# Tuning a nanobody against mannose-6-phosphate isomerase

The surface this nanobody covers is a patch of strands and loops, where glycines and nonpolar side chains lie among charged ones. It belongs to a cupin superfamily mannose-6-phosphate isomerase from Actinomycetes. All structures and binding outcomes here are computed predictions, not experimental measurements.

Target sequence: MAYYFPGADGVERSFSGVTIRNLIAGPERTVSVAAVNLDGVHPPSISKLSDRAYYIIHGEVEVTVGSETFVASSGDAVFVPKTTRHSLVGKAEYVVVNVPPFDPSAEEAAD

Starting nanobody: EVQLVESGGGLVQPGRSLTLSCAASGFSVSDYLMTWYRQAPGKQRELVAFIHNRITSYADSVKGRFTISRDNAKNSIYLQMNSLRPEDTALYYCAAIDPEKATFSNLNEYWGQGTQVTVSS

Numbering runs sequentially along each chain and follows no antibody scheme. Each variant is made from, and compared with, the baseline, meaning the best design so far.

## L33W/Y58E/P99V

What happens when all three binding loops, the CDRs, change together?

Prediction: The result is a large loss. In the baseline, binder Leu33 rests on target Gly40, binder Pro99 meets target Val89, and binder Tyr58 grazes target Lys91. The variant has no reliable placement, and no single mutation can be blamed.

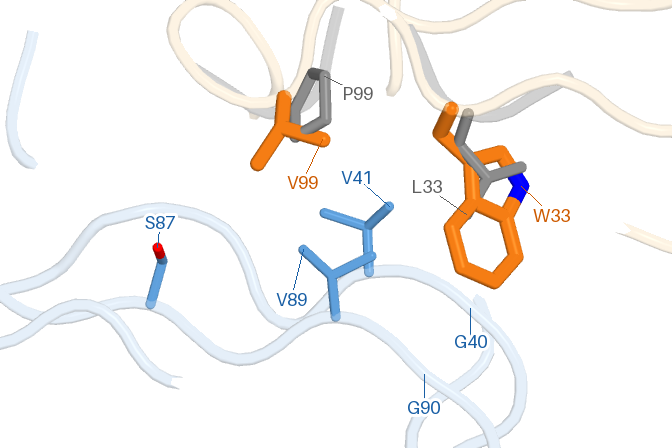
L33W and P99V near target Gly40, Val41 and Val89, with old side chains gray, new ones orange and target residues blue. Here and below, any dashes link polar atoms that lie close in one sampled model; only those that persist from model to model count as bonds in the text.

## F104H

Can histidine stand in for this CDR3 phenylalanine?

Prediction: Modelled binding is greatly reduced. Binder Phe104 lies against target Phe15, His42 and Pro43, with a backbone hydrogen bond to target Ser16. Histidine yields no dependable pose, suggesting that this site prefers a larger, less polar ring.

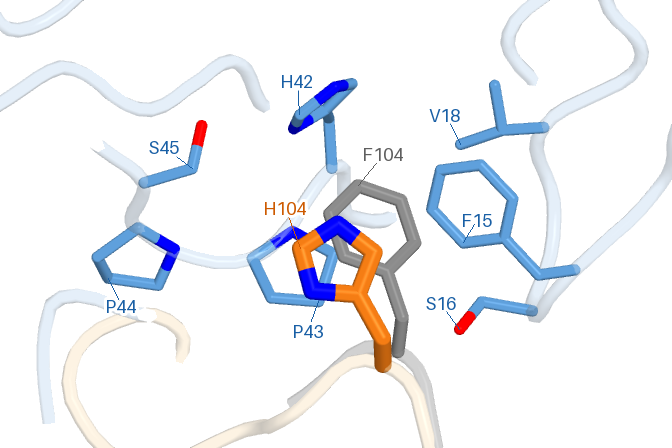
F104H beside target Phe15, Ser16, His42 and Pro43.

## H52R/P99D

How do new charges in CDR2 and CDR3 fare?

Prediction: The variant is far inferior by the score. Binder His52 originally hydrogen-bonds to target Glu62, and both replaced residues touch target Val89. Charges beside that nonpolar side chain may be costly, though the new pose is too uncertain to tell.

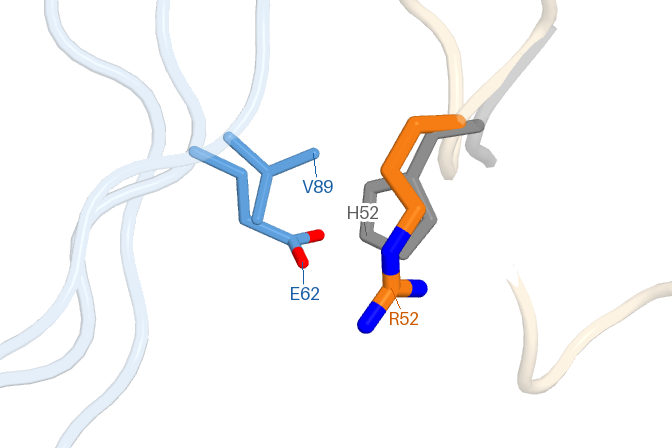
H52R overlaid on the baseline pose, near target Glu62 and Val89.

## F50L/I55N

What follows from making one CDR2 side chain smaller and another polar?

Prediction: A large loss follows, with no settled pose. In the baseline, binder Phe50 covers target Asp39, Gly40 and Gly90, while binder Ile55 lies along target Glu60, Val61, Glu62 and Gly90. Both mutations remove nonpolar surface, so either could be responsible.

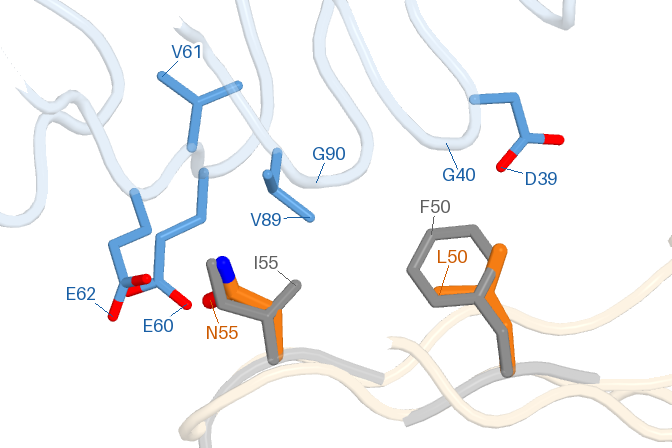
F50L and I55N superimposed on the baseline pose, by target Gly40, Val61 and Gly90.

## P99W/A102Y

Do two aromatic rings suit CDR3?

Prediction: Computed binding drops sharply. Binder Pro99 and Ala102 make compact contacts with target Val89 and Pro43, respectively. The variant cannot be placed with confidence, perhaps because one or both rings need more room than is available.

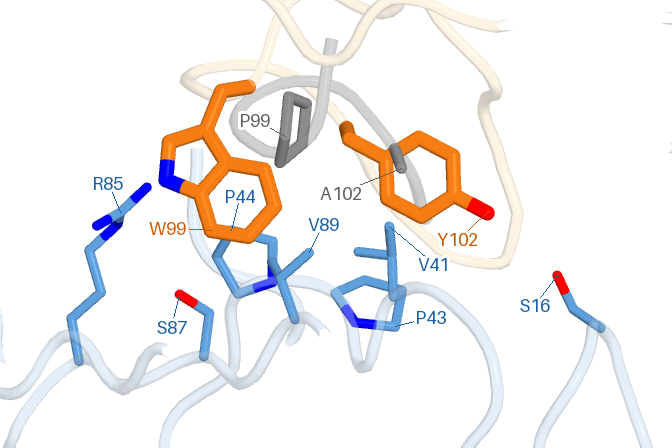
P99W and A102Y near target Val41, Pro43 and Val89.

## L33I/F50A/F104I

Can the interface trade two rings for aliphatic side chains while reshaping a leucine?

Prediction: This is a large loss. Binder Leu33 and Phe50 share target Gly40 in the baseline, and binder Phe104 meets target Phe15, His42 and Pro43. The replacements may leave gaps, but no trustworthy pose emerges to show where.

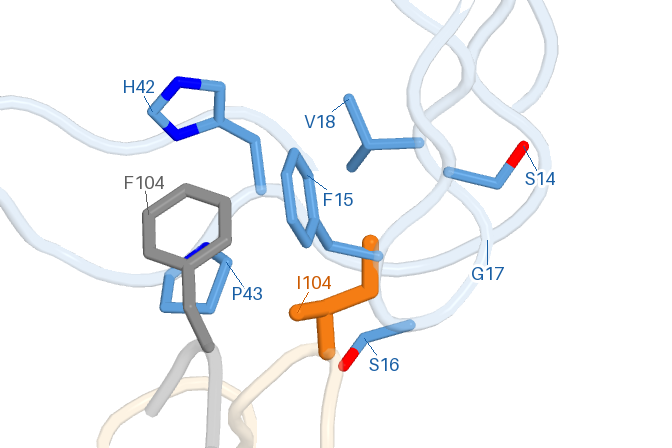
F104I laid onto the baseline pose, beside target Phe15, His42 and Pro43.

## S28T/L33F

What does extra bulk in CDR1 do?

Prediction: Expected binding is much reduced, and the placement becomes uncertain. Binder Ser28 has no consistent target contact, whereas binder Leu33 touches target Gly40. Crowding by the new ring is therefore the likelier cause, although it is not tested alone.

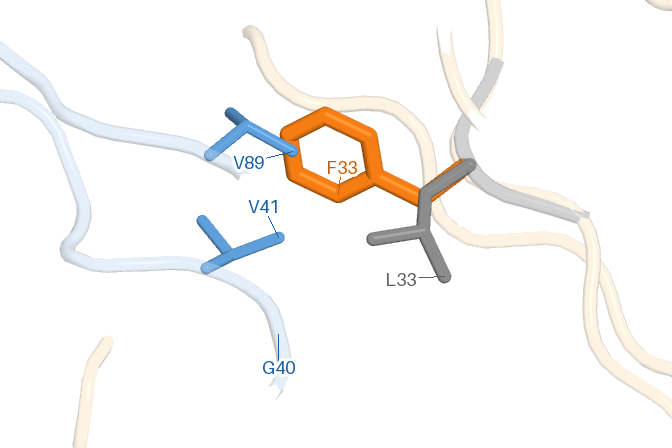
L33F overlaid on the baseline pose, near target Gly40, Val41 and Val89.

## N53R/E100S

What if CDR2 gains a positive charge and CDR3 loses a negative one?

Prediction: Modelled binding is essentially unchanged. Binder residue 53 exchanges a hydrogen bond with target Glu62 for a salt bridge. Binder residue 100 exchanges its salt bridge with target Arg85 for a backbone hydrogen bond. The effects may cancel, or both may be small. Neither mutation is kept.

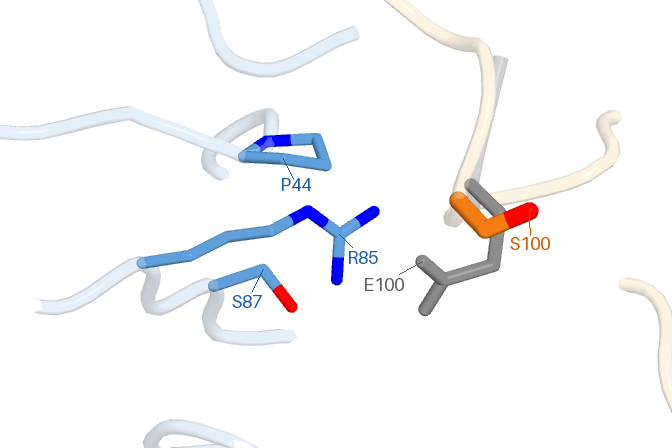
E100S beside target Pro44, Arg85 and Ser87.

## P99M/E100V/A102I

How does a more hydrophobic CDR3 compare?

Prediction: By the score, it is greatly inferior and lacks a credible pose. Valine cannot keep binder Glu100's salt bridge to target Arg85, and the other replacements add bulk where binder Pro99 and Ala102 meet target Val89 and Pro43. The previous variant tolerates losing that bridge, which tentatively points to crowding.

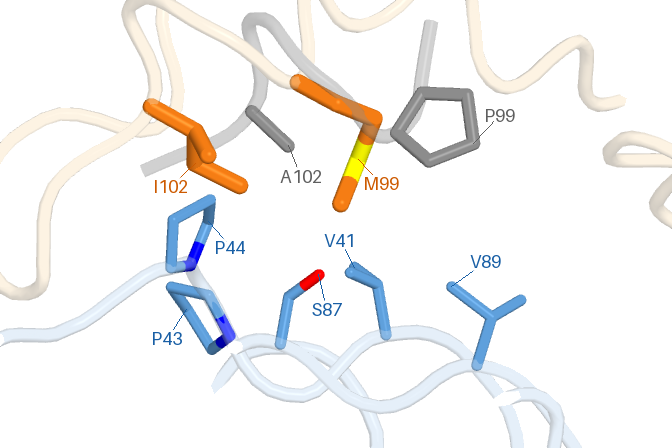
P99M and A102I near target Val41, Pro43 and Val89.

## P99V

What does valine at binder position 99 do alone?

Prediction: It brings a gain and becomes the baseline. Where proline touches target Val89, valine reaches both target Val41 and Val89, plausibly because a short, branched hydrocarbon fits these nonpolar neighbours. Binder Leu107 also gains contact with target Val41, while some contacts lapse, including binder Leu33's with target Gly40. The first variant's loss now seems to involve L33W or Y58E.

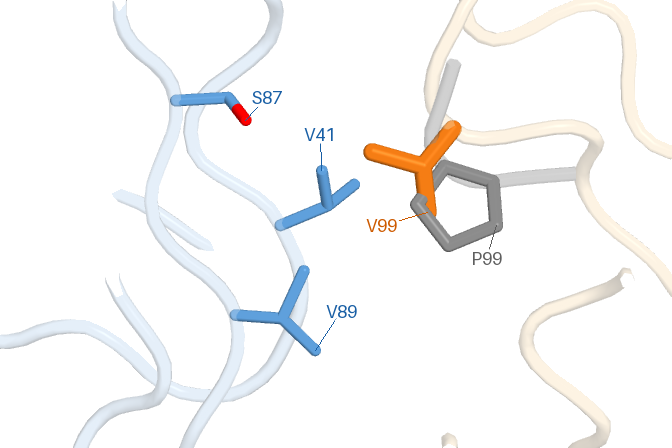
P99V beside target Val41, Ser87 and Val89.

## F50L/H52Y

How does CDR2 respond when one side chain shrinks and another grows?

Prediction: Computed binding is improved, and both mutations carry forward. Binder Leu50 keeps phenylalanine's contact with target Gly90 but leaves target Gly40. Binder Tyr52 still meets target Val89 and leans against target Glu62, where histidine made a hydrogen bond.

Binder Leu33, Leu47 and Ile55 gain contacts with target Gly40, Asp39 and Glu62, respectively, while binder Glu100 loses a backbone hydrogen bond to target Arg85. Closer overall fit may outweigh the lost bonds, but neither mutation earns the credit alone.

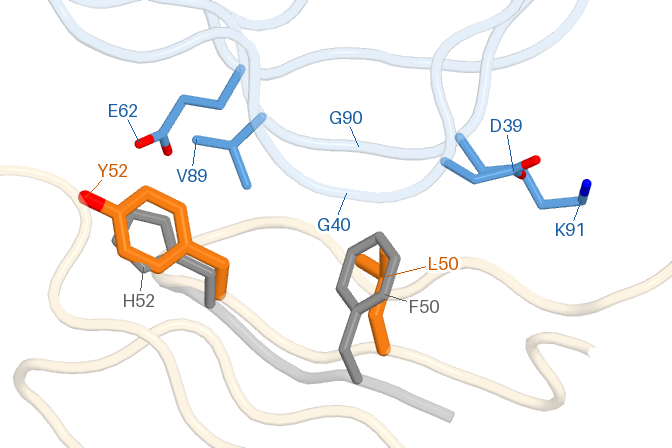
F50L and H52Y near target Gly40, Glu62, Val89 and Gly90.

## S57R/T103R

What do two arginines at the interface rim contribute?

Prediction: They produce a large loss. In the baseline, binder Ser57 only brushes target Glu60 and Lys91, as binder Thr103 does target Pro43 and Ala109. These light contacts do not explain the result, and the variant has no reliable pose to inspect.

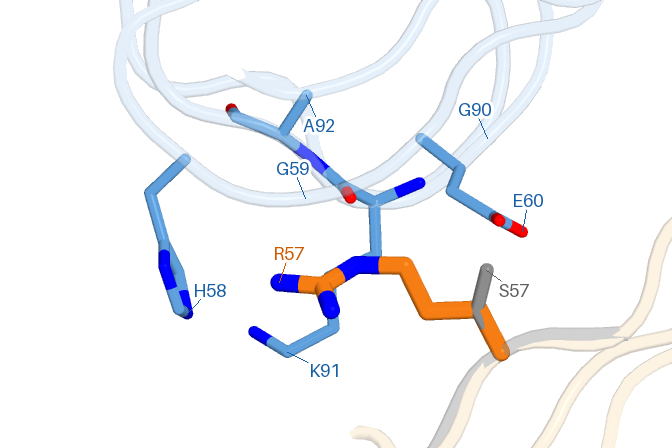
S57R superimposed on the baseline pose, near target Glu60 and Lys91.

## A102L

Does leucine suit binder position 102?

Prediction: Modelled binding falls steeply, leaving the placement unresolved. The methyl group of binder Ala102 sits against target Pro43. This isolated mutation suggests a tight space, consistent with the earlier losses involving tyrosine and isoleucine here.

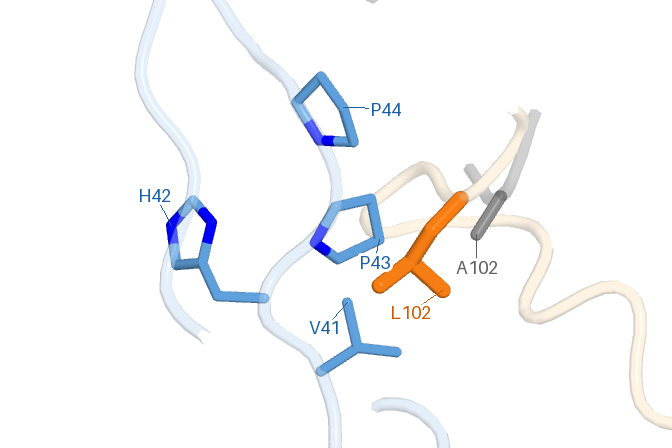
A102L laid onto the baseline pose, beside target His42, Pro43 and Pro44.

## Y52I/Y58I/F104D

What is the effect of replacing three aromatic residues?

Prediction: The variant is far inferior by the score, with no convincing pose. Beforehand, binder Tyr52 contacts target Glu62 and Val89, binder Tyr58 skims target Lys91, and binder Phe104 meets target Phe15, His42 and Pro43. Aspartate probably suits that cluster of rings poorly, although the other mutations may contribute.

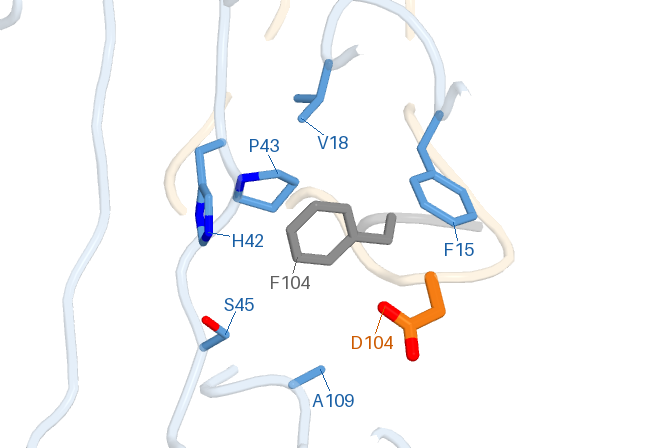
F104D overlaid on the baseline pose, by target Phe15, His42 and Pro43.

## R54S/T56I/D98N

What comes of removing two charges and adding an isoleucine?

Prediction: The variant is superior by the score, and all three mutations join the baseline. Binder Arg54 forms a salt bridge with target Glu62 and a hydrogen bond to target Thr69's backbone, whereas serine merely grazes target Val71. Binder residue 56 loses its faint contact with target Glu60, and binder residue 98 has no persistent contact in either form. Binder Leu107 also leaves target Val41. The contacts do not account for this gain.

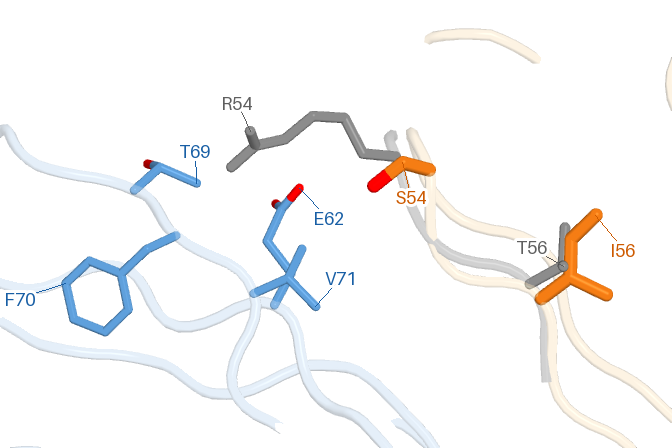
R54S and T56I with target Glu62, Thr69 and Val71.

## L33H

Can a polar ring serve at binder position 33?

Prediction: Expected binding is greatly reduced. Binder Leu33 now contacts target Gly40, Val41 and Val89, while histidine instead touches and hydrogen-bonds to target Glu62 in a shifted pose. Binder Glu46 gains a salt bridge to target Lys91, but binder Leu50 and Tyr52 lose their respective contacts with target Gly90 and Glu62. The new polar bonds apparently cannot replace the original fit.

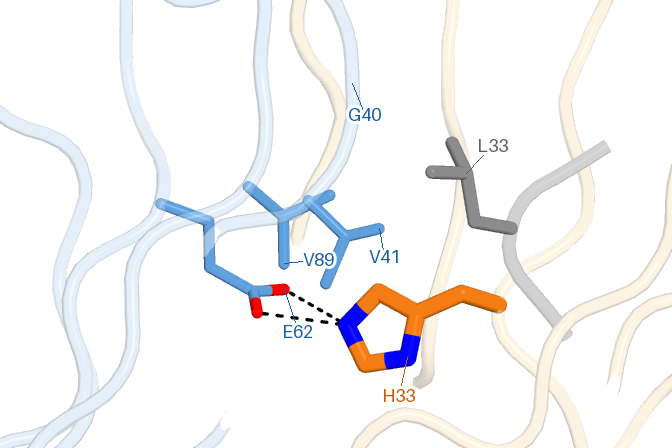
L33H among target Gly40, Val41, Glu62 and Val89.

## I55H

How does histidine fare at binder position 55?

Prediction: It brings a loss. Like isoleucine, it lies along target Glu60, Val61 and Glu62, but it misses target Val71. Binder Ser57 swaps its packing against target Lys91 for a hydrogen bond to that residue's backbone. A nonpolar side chain seems preferable at position 55, which also fits the variant containing I55N.

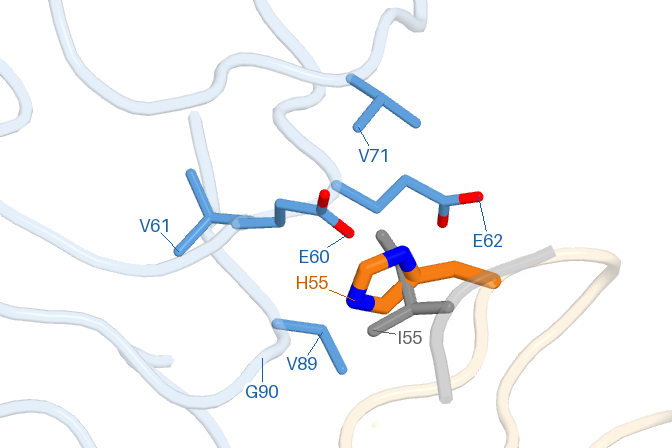
I55H near target Glu60, Val61, Glu62 and Val71.

## L33I

Does exchanging leucine for its isomer matter?

Prediction: The loss is large. Binder Ile33 retains target Val41 and Val89 but loses Gly40, and binder Leu50 leaves target Gly90. This comes despite new contacts from binder Val99 to target Pro44 and binder Leu107 to target Val41. Branching closer to the backbone may spoil the fit over the glycines, suggesting that hydrophobicity alone is insufficient.

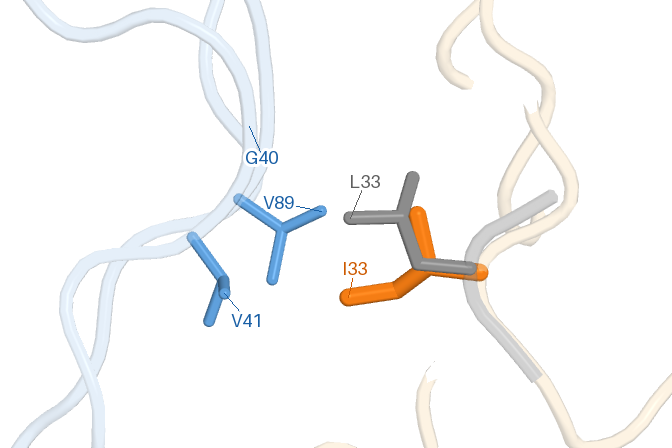
L33I beside target Gly40, Val41 and Val89.

## L50F/Y52H/S54R

What happens when three CDR2 positions regain their starting residues?

Prediction: Computed binding is much reduced. Binder Phe50 regains target Gly40, binder His52 again hydrogen-bonds to target Glu62, and binder Arg54 only brushes target Glu62 and Val71. Meanwhile, binder Leu33, Leu47 and Ile55 lose target Gly40, Asp39 and Val61, respectively. The baseline residues may work partly by letting their neighbours settle against the target.

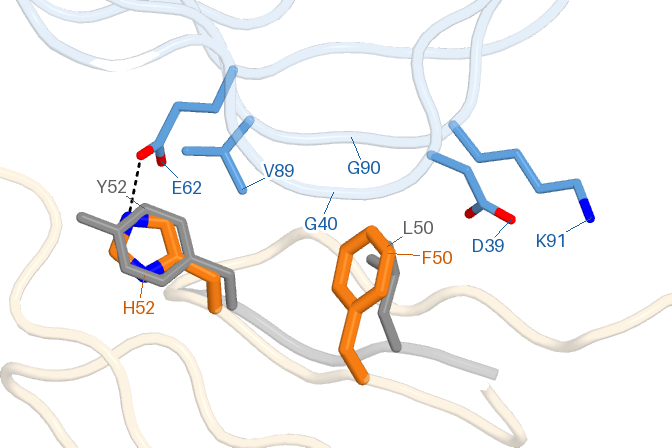
L50F and Y52H near target Asp39, Gly40, Glu62 and Val89.

## The resulting design

The best design carries F50L/H52Y/R54S/T56I/D98N/P99V. It is far superior to the starting nanobody by the score, and its interface is predicted with confidence.

Final sequence: EVQLVESGGGLVQPGRSLTLSCAASGFSVSDYLMTWYRQAPGKQRELVALIYNSIISYADSVKGRFTISRDNAKNSIYLQMNSLRPEDTALYYCAAINVEKATFSNLNEYWGQGTQVTVSS

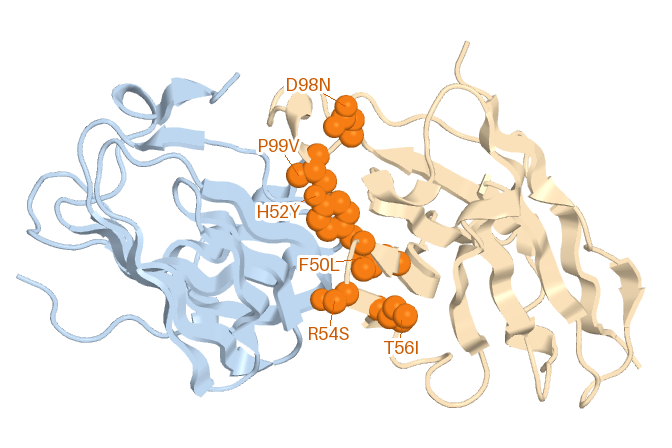
The whole final complex, with the target pale blue, the binder pale orange and the mutated side chains as orange spheres.

## What this target wants

The predictions favor closely fitted nonpolar side chains over target Gly40, Val41, Val89 and Gly90. On the binder, that means leucine at 33, valine at 99 and the Leu50/Tyr52 pair, supported by Ile97. They also favor binder Ile55 along target residues 60 to 62, a small alanine at binder position 102 against target Pro43, and binder Phe104 beside target His42 and Pro43.

The polar links from binder Asn53 to target Glu62 and binder Glu100 to target Arg85 appear more adaptable, on the evidence of one paired change. The predictions argue against extra bulk at binder position 102, polar replacements at 33, 55 or 104, and even a change of branching at 33. An added hydrogen bond or salt bridge is not expected to help if it costs the surrounding fit.